Editing a minibinder against a Schlafen AlbA-2 protein

An arginine sits in a loop of our target, offering a binder both a positive charge to pair with and a long side chain to lean against. The target is a Schlafen AlbA-2 domain-containing protein from Bacillota, and we began with a helical minibinder of 72 residues.

The target sequence: MIDLSNIERYKENNRLEAKKATGGLPESLWETYSAFANTLGGIILLGVEEREDKSLHPVDLPDPEWLLSDFWDIINDKRKVSRNILTNDDVQIKRIEGKHIIVITVPKLKKGEEPIYTGGSVYTGTYKRNGDGDYKCSVEEVAEMLRRK

The starting binder: NDNDGEIVDTPFARNIREGIALADQQKSPAVQLEILAALRAEVLALGTPQEQRQLLKAIDELRAKVERKAAQ

Predicted starting complex, target first:
């Protein structure tokens, strides 16, 4: 559980990612969604920027309801995202110091579930989280994930 | 072949073609066939009729090439 009243005290890590998103949903959002689901889960913050000292600061989303609608459209499009594992409670608009942000809680996949991937191919669109970064899984890593199911 | 001359260039089709190229780069025929089977399943589940015609053809052509090479 992240403490939104102290958001500036947090830094990106293996379970926390911030995205400015003031110009719309970044493509990297779906890579992070895949990576968090496939690894340990995590929280994605939209409307939050990472400054040069790595501190996180709200920057206000100009149209959070439209952005949320776009989010649900994309995550439910199987041609773009392999599976939506989120409930409505997992994606919430929050206010911090008069600014709107979106908090997305991505659960870890249950044992035996297929990996979450972006685009139309598990072999080209599966990501894993390592440190504060998202990394595309190799063919060998994907094959291993599919065999363990 | 109603739309055979019109190349489908949707984001989905580009992603599938990227997967076909990835399969072609693998050394192991077993791995190549695994990738191609997964791509084929995606195209059948999610592709438009035009996407299916073009992409299944491309997938099946590479699969046949891999199977011929593995049989030698």
């Amino acid at each position: 559980m992240i403490d939104l009243s102290n958001i500036e005290r947090y830094k990106e890590n293996n379970r926390l990612e911030a995205k400015k998103a003031t110009g719309g949903l970044p493509e990297s959002l779906w890579e992070t969604y895949s990576a968090f689901a496939n690894t340990l889960g995590g929280i994605i913050l939209l409307g939050v920027e990472e400054r040069e000292d790595k501190s996180l600061h709200p920057v206000d989303l100009p149209d959070p309801e439209w952005l949320l609608s776009d989010f649900w459209d994309i995550i439910n499009d199987k041609r773009k995202v392999s599976r939506n594992i989120l409930t409505n409670d997992d994606v919430q608009i929050k206010r911090i110091e008069g600014k709107h942000i979106i908090v997305i809680t991505v659960p870890k996949l249950k044992k035996g579930e297929e990996p979450i991937y972006t685009g139309g191919s598990v072999y080209t669109g599966t990501y894993k989280r390592n440190g504060d970064g998202d990394y595309k899984c190799s063919v060998e890593e994907v094959a291993e994930m599919l065999r363990r199911k | 072949n109603d739309n055979d001359g019109e190349i489908v260039d949707t984001p989905f089709a580009r992603n599938i073609r990227e997967g076909i190229a990835l399969a072609d780069q693998q050394k192991s025929p077993a791995v190549q066939l695994e990738i191609l089977a997964a791509l084929r399943a995606e195209v059948l589940a999610l592709g438009t009729p035009q996407e299916q015609r073009q992409l299944l053809k491309a997938i099946d052509e590479l699969r046949a090439k891999v199977e011929r090479k593995a049989a030698q």

Every structure and every effect on binding here was computed, not measured.

In the starting model, the target's Arg79 formed a salt bridge with binder Glu51 and lay against binder Phe12 and Leu46. Binder Ile16, Glu18, Ile35, Ala38 and Glu42 met the target loop running from Tyr117 to Thr124, while binder Leu22 and Gln26 reached target Val139 on a helix. Each variant was made from the best design so far, the parent sequence, and compared with it.

Introduced into the parent sequence, Q50K produced no net change in predicted binding. Neither glutamine nor lysine at this spot on the binder's third helix kept a steady hold on the target, and the edit was not retained.

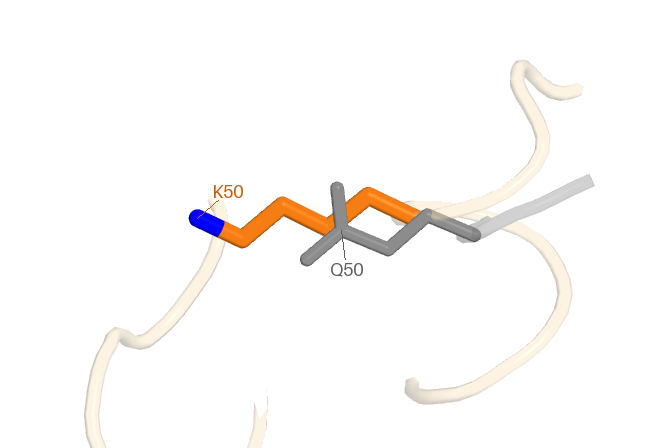
Q50K, with no target residue near enough to draw; close-ups show old side chains in gray, new ones in orange and target residues in blue. In every panel, a dashed line is a polar contact in that particular model; the description keeps to bonds found in a majority of the models.

The variant with F12W, E18L, I35V and E51K was predicted to leave the binder less able to bind. It docked differently, with binder Leu18 against target Ile2, Arg15, Leu16 and Ile43, and binder positions 12 and 51 no longer on target Arg79. Putting lysine opposite arginine may have contributed, but the edits came together, and all were dropped.

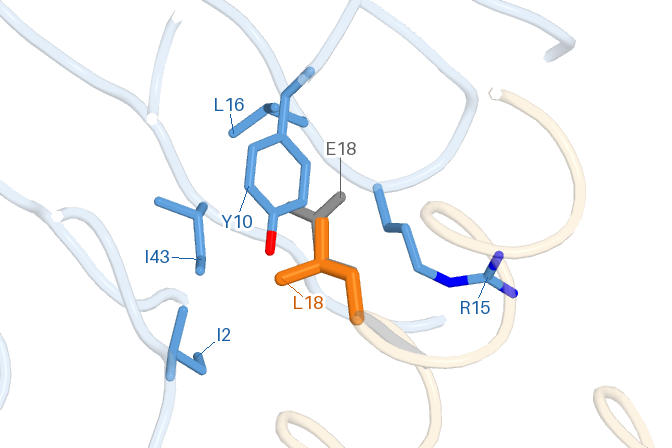
E18L, with the old binder laid onto the new pose, among target Ile2, Tyr10, Arg15, Leu16 and Ile43.

In our computational screen, N15F, I16E, L22F and Q26E together were predicted to weaken binding greatly. The binder could not be placed reliably. A charge where binder Ile16 had rested on target Gly120 was one possible cost.

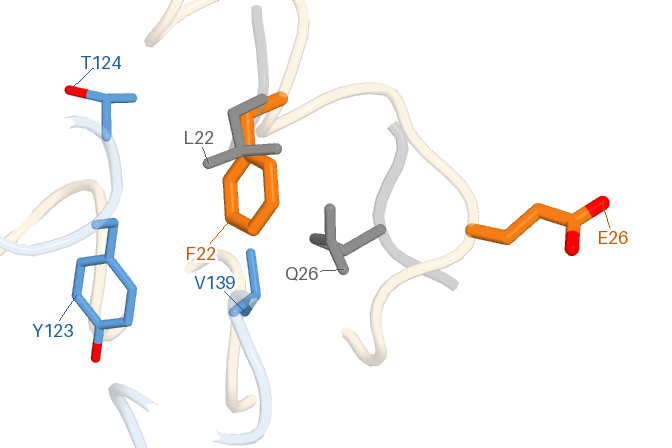
L22F and Q26E, laid onto the parent's pose, beside target Tyr123, Thr124 and Val139.

V31W on its own produced a loss in modelled binding. The binder's valine had only grazed target Val139, whereas tryptophan rested on both Val139 and Ala143. The added contact did not explain the loss.

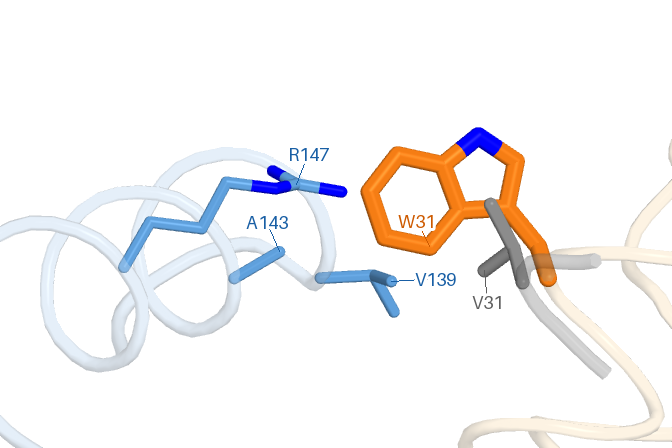
V31W beside target Val139, Ala143 and Arg147.

The F12L, E34L, L46M and E51D variant was expected to be far less able to bind. No trustworthy arrangement of the complex emerged. Binder Phe12, Leu46 and Glu51 had all met target Arg79, so changing them at once may have unsettled that patch.

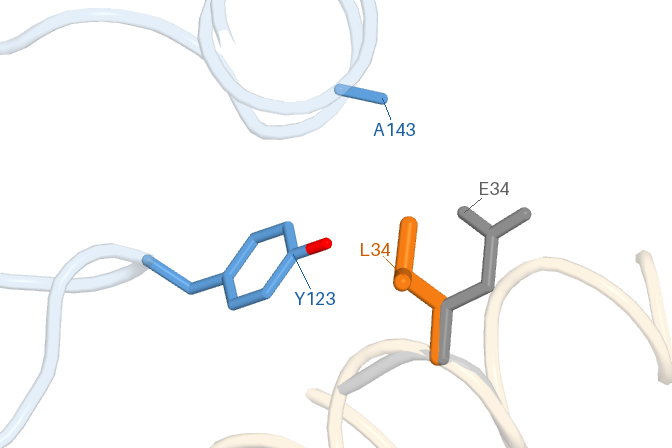
E34L, laid onto the parent's pose, near target Tyr123 and Ala143.

F12T was predicted to weaken binding sharply. The phenylalanine, on the binder's first helix, had covered target Arg79 and Gly120, and with threonine there was no dependable docking. A short, polar side chain probably could not replace that nonpolar surface.

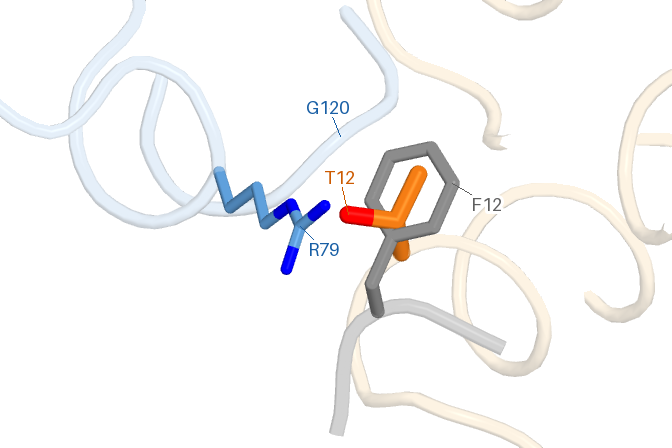
F12T with target Arg79 and Gly120.

Introduced into the parent sequence, still the starting design, F12W produced a gain in predicted binding. Tryptophan stayed on target Arg79 but gave up Gly120, while packing also lapsed between binder Glu18 and target Thr124, and between binder Glu42 and target Tyr117. The broader ring may have suited the arginine well enough to compensate, since aromatic faces attract positive groups. An edit that had been discarded in company thus gave us a new parent sequence on its own.

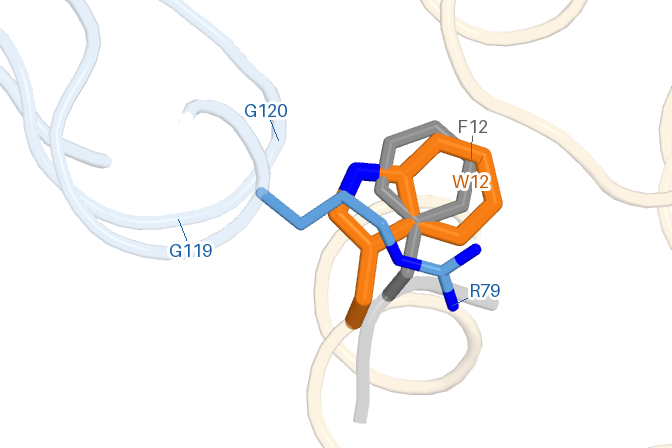
F12W with target Arg79, Gly119 and Gly120.

The W12F, G19A, A38V and D60E variant was computed to leave the binder better able to bind. The restored Phe12 again covered target Arg79 and Gly120. Binder Val38 brought a larger side chain to target Tyr123, binder Ala19 brushed the same loop, and binder Glu60 made no lasting contact.

Unedited residues shifted too. Binder Glu18 returned to target Thr124, binder Leu22 left target Tyr123, and binder Glu42 left target Tyr117 and Gly120 to hydrogen-bond with Ser121. Valine may have fitted the tyrosine more snugly, and alanine generally steadies a helix better than glycine, but no single edit could be credited. This variant became the parent sequence.

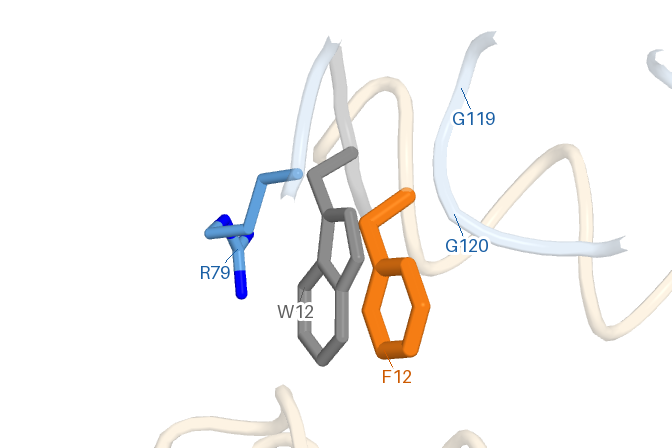
W12F with target Arg79, Gly119 and Gly120.

In our screen, T10M, Q26K, L46I and E51D were together predicted to weaken binding. Binder Lys26 gained a salt bridge to target Glu140, and binder Ile46 and Asp51 both engaged target Arg79. Binder position 10 lost only a glancing touch on that arginine, so the contacts offered no clear reason.

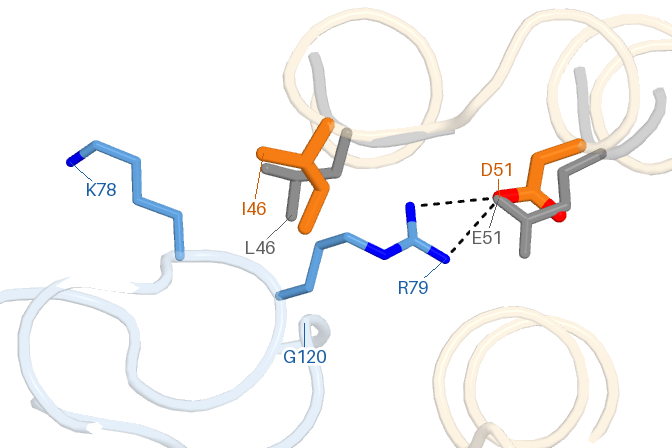
L46I and E51D beside target Lys78, Arg79 and Gly120.

Combining A19Y, L22F, I35V and E42R produced a large loss in predicted binding, and the binder's placement became uncertain. Its Glu42 had hydrogen-bonded to target Ser121 and the backbone of Val122. Arginine is longer, oppositely charged and a hydrogen-bond donor, which made it a plausible culprit, although a bulky tyrosine at binder position 19 might also have crowded the loop.

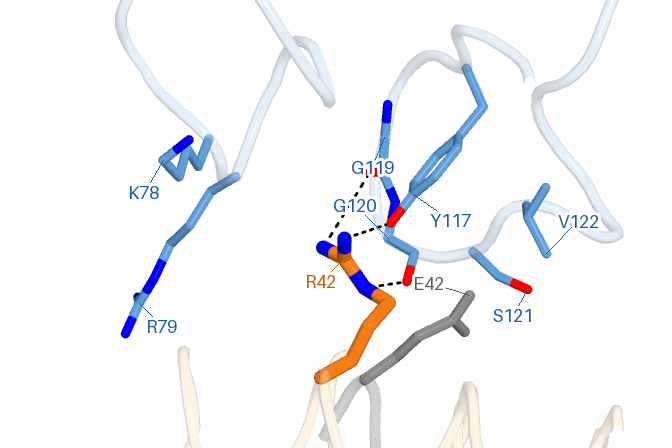
E42R with target residues including Arg79, Tyr117, Ser121 and Val122.

The L46E variant was expected to be about as able to bind as the parent sequence, which stayed in place. Glutamate lost leucine's contact with target Gly120 but still lay against Lys78 and kept the backbone hydrogen bond to Arg79. A backbone bond needs no particular side chain, which may explain the tolerance.

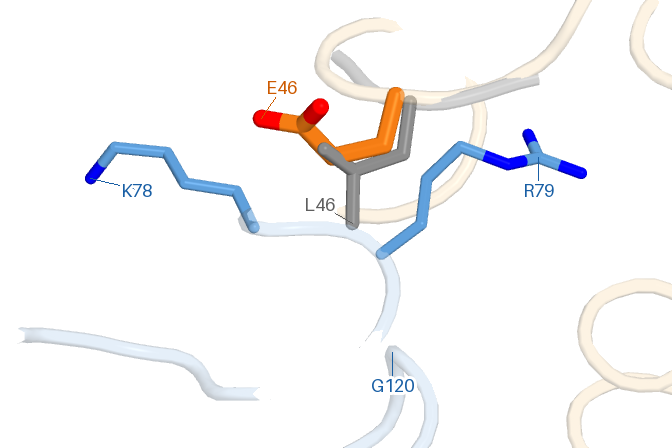
L46E beside target Lys78, Arg79 and Gly120.

L22V, V38T, E42I and L46F were jointly predicted to weaken binding greatly. Binder Thr38 and Phe46 stayed on target Tyr123 and Lys78 respectively, but the shorter Val22 scarcely reached target Val139. Binder Ile42 rested on target Gly120 without the hydrogen bonds to Ser121 and Val122. This again suggested a role for the glutamate, without isolating it.

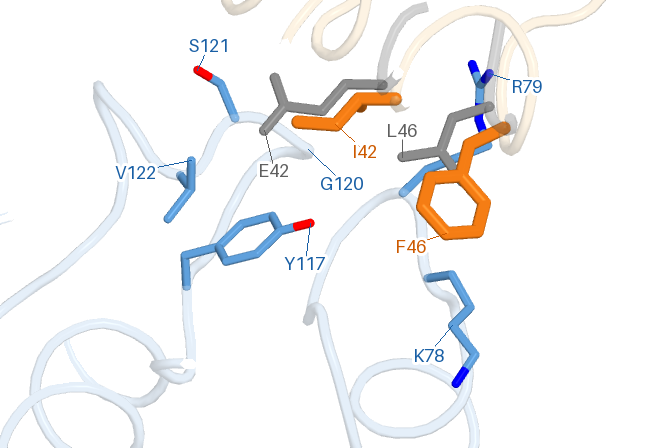
E42I and L46F with target Lys78, Arg79, Tyr117, Gly120, Ser121 and Val122.

Introduced into the parent sequence, F12L produced no net change in computed binding and was not kept. Leucine covered target Arg79 and Gly120 as phenylalanine had. Taken with threonine and tryptophan, this suggested that the position needed nonpolar bulk, though not necessarily a ring.

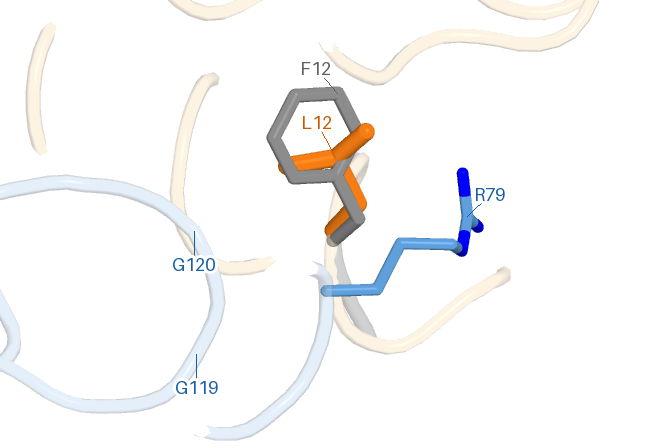
F12L with target Arg79, Gly119 and Gly120.

The E18R, L22M, E34N and G47L variant was modelled as less able to bind. Reversing the charge at binder position 18 removed the parent's salt bridge to target Lys136. Binder Met22 only skimmed target Val139, and binder Phe12 came off target Arg79. Any of these could have contributed.

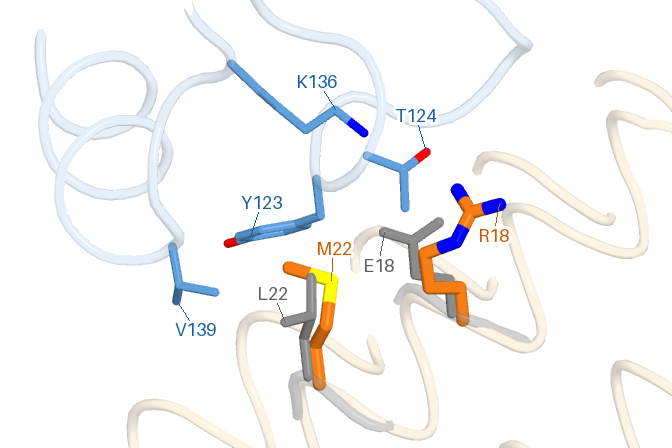
L22M and E18R near target Tyr123, Thr124, Lys136 and Val139.

N15L was predicted to weaken binding. The binder's asparagine had hydrogen-bonded to the backbone of target Gly119, while leucine simply lay against Gly119 and Thr124. That stretch of backbone apparently preferred a polar partner.

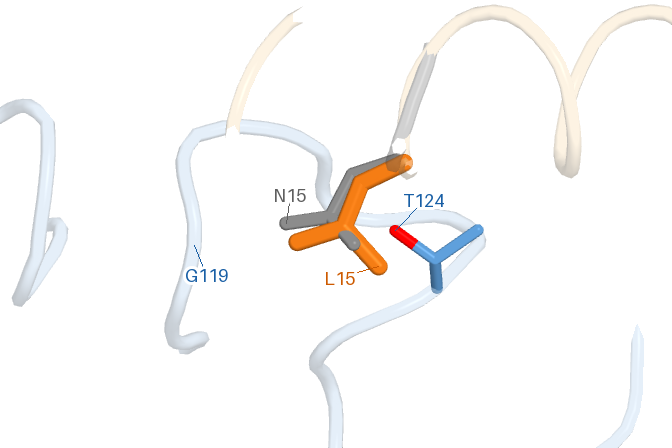
N15L beside target Gly119 and Thr124.

Together, E18Y, A19H, L22V and E51H produced a large loss in predicted binding, with no reliable complex to inspect. The edits removed the binder glutamates that had paired with target Lys136 and Arg79, a likely cost, though added bulk at binder position 19 or a shorter reach at 22 may also have mattered.

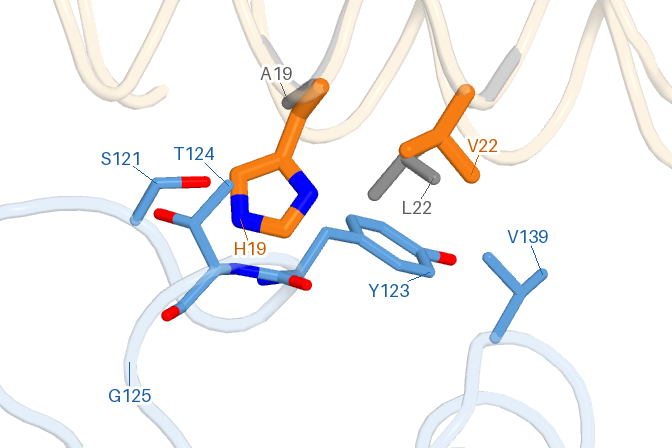
A19H and L22V, laid onto the parent's pose, near target Ser121, Tyr123, Thr124, Gly125 and Val139.

The best design overall was the one made by W12F, G19A, A38V and D60E. With phenylalanine restored, it differed from the start only by G19A, A38V and D60E, yet it was predicted to bind far better, with a confidently modelled interface.

Its sequence: NDNDGEIVDTPFARNIREAIALADQQKSPAVQLEILAVLRAEVLALGTPQEQRQLLKAIEELRAKVERKAAQ

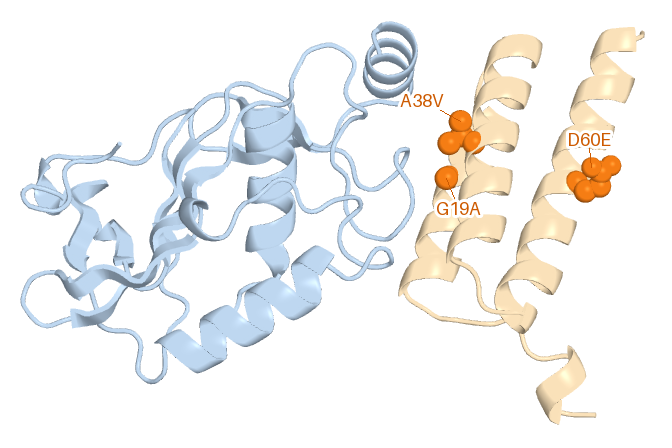
The whole final complex, with the target in pale blue, the binder in pale orange and side chains that differ from the start as orange spheres.

So what did this target want from a binder? Around its Arg79, the predictions favored a large nonpolar side chain at binder position 12, with an acidic partner at 51 and a backbone hydrogen bond from the more tolerant position 46. Along the target loop, they favored hydrogen bonds from binder Asn15 and, on evidence from combined edits, Glu42. The best model also set binder Glu18 against target Lys136, nonpolar Ile35 and Val38 against target Tyr123, and Leu22 and Gln26 against target Val139, with a small alanine at binder position 19.

The predictions argued against threonine at binder position 12, leucine at 15 and tryptophan at 31. Less directly, they argued against bulk at 19 and against giving up the negative charges at 18, 42 and 51.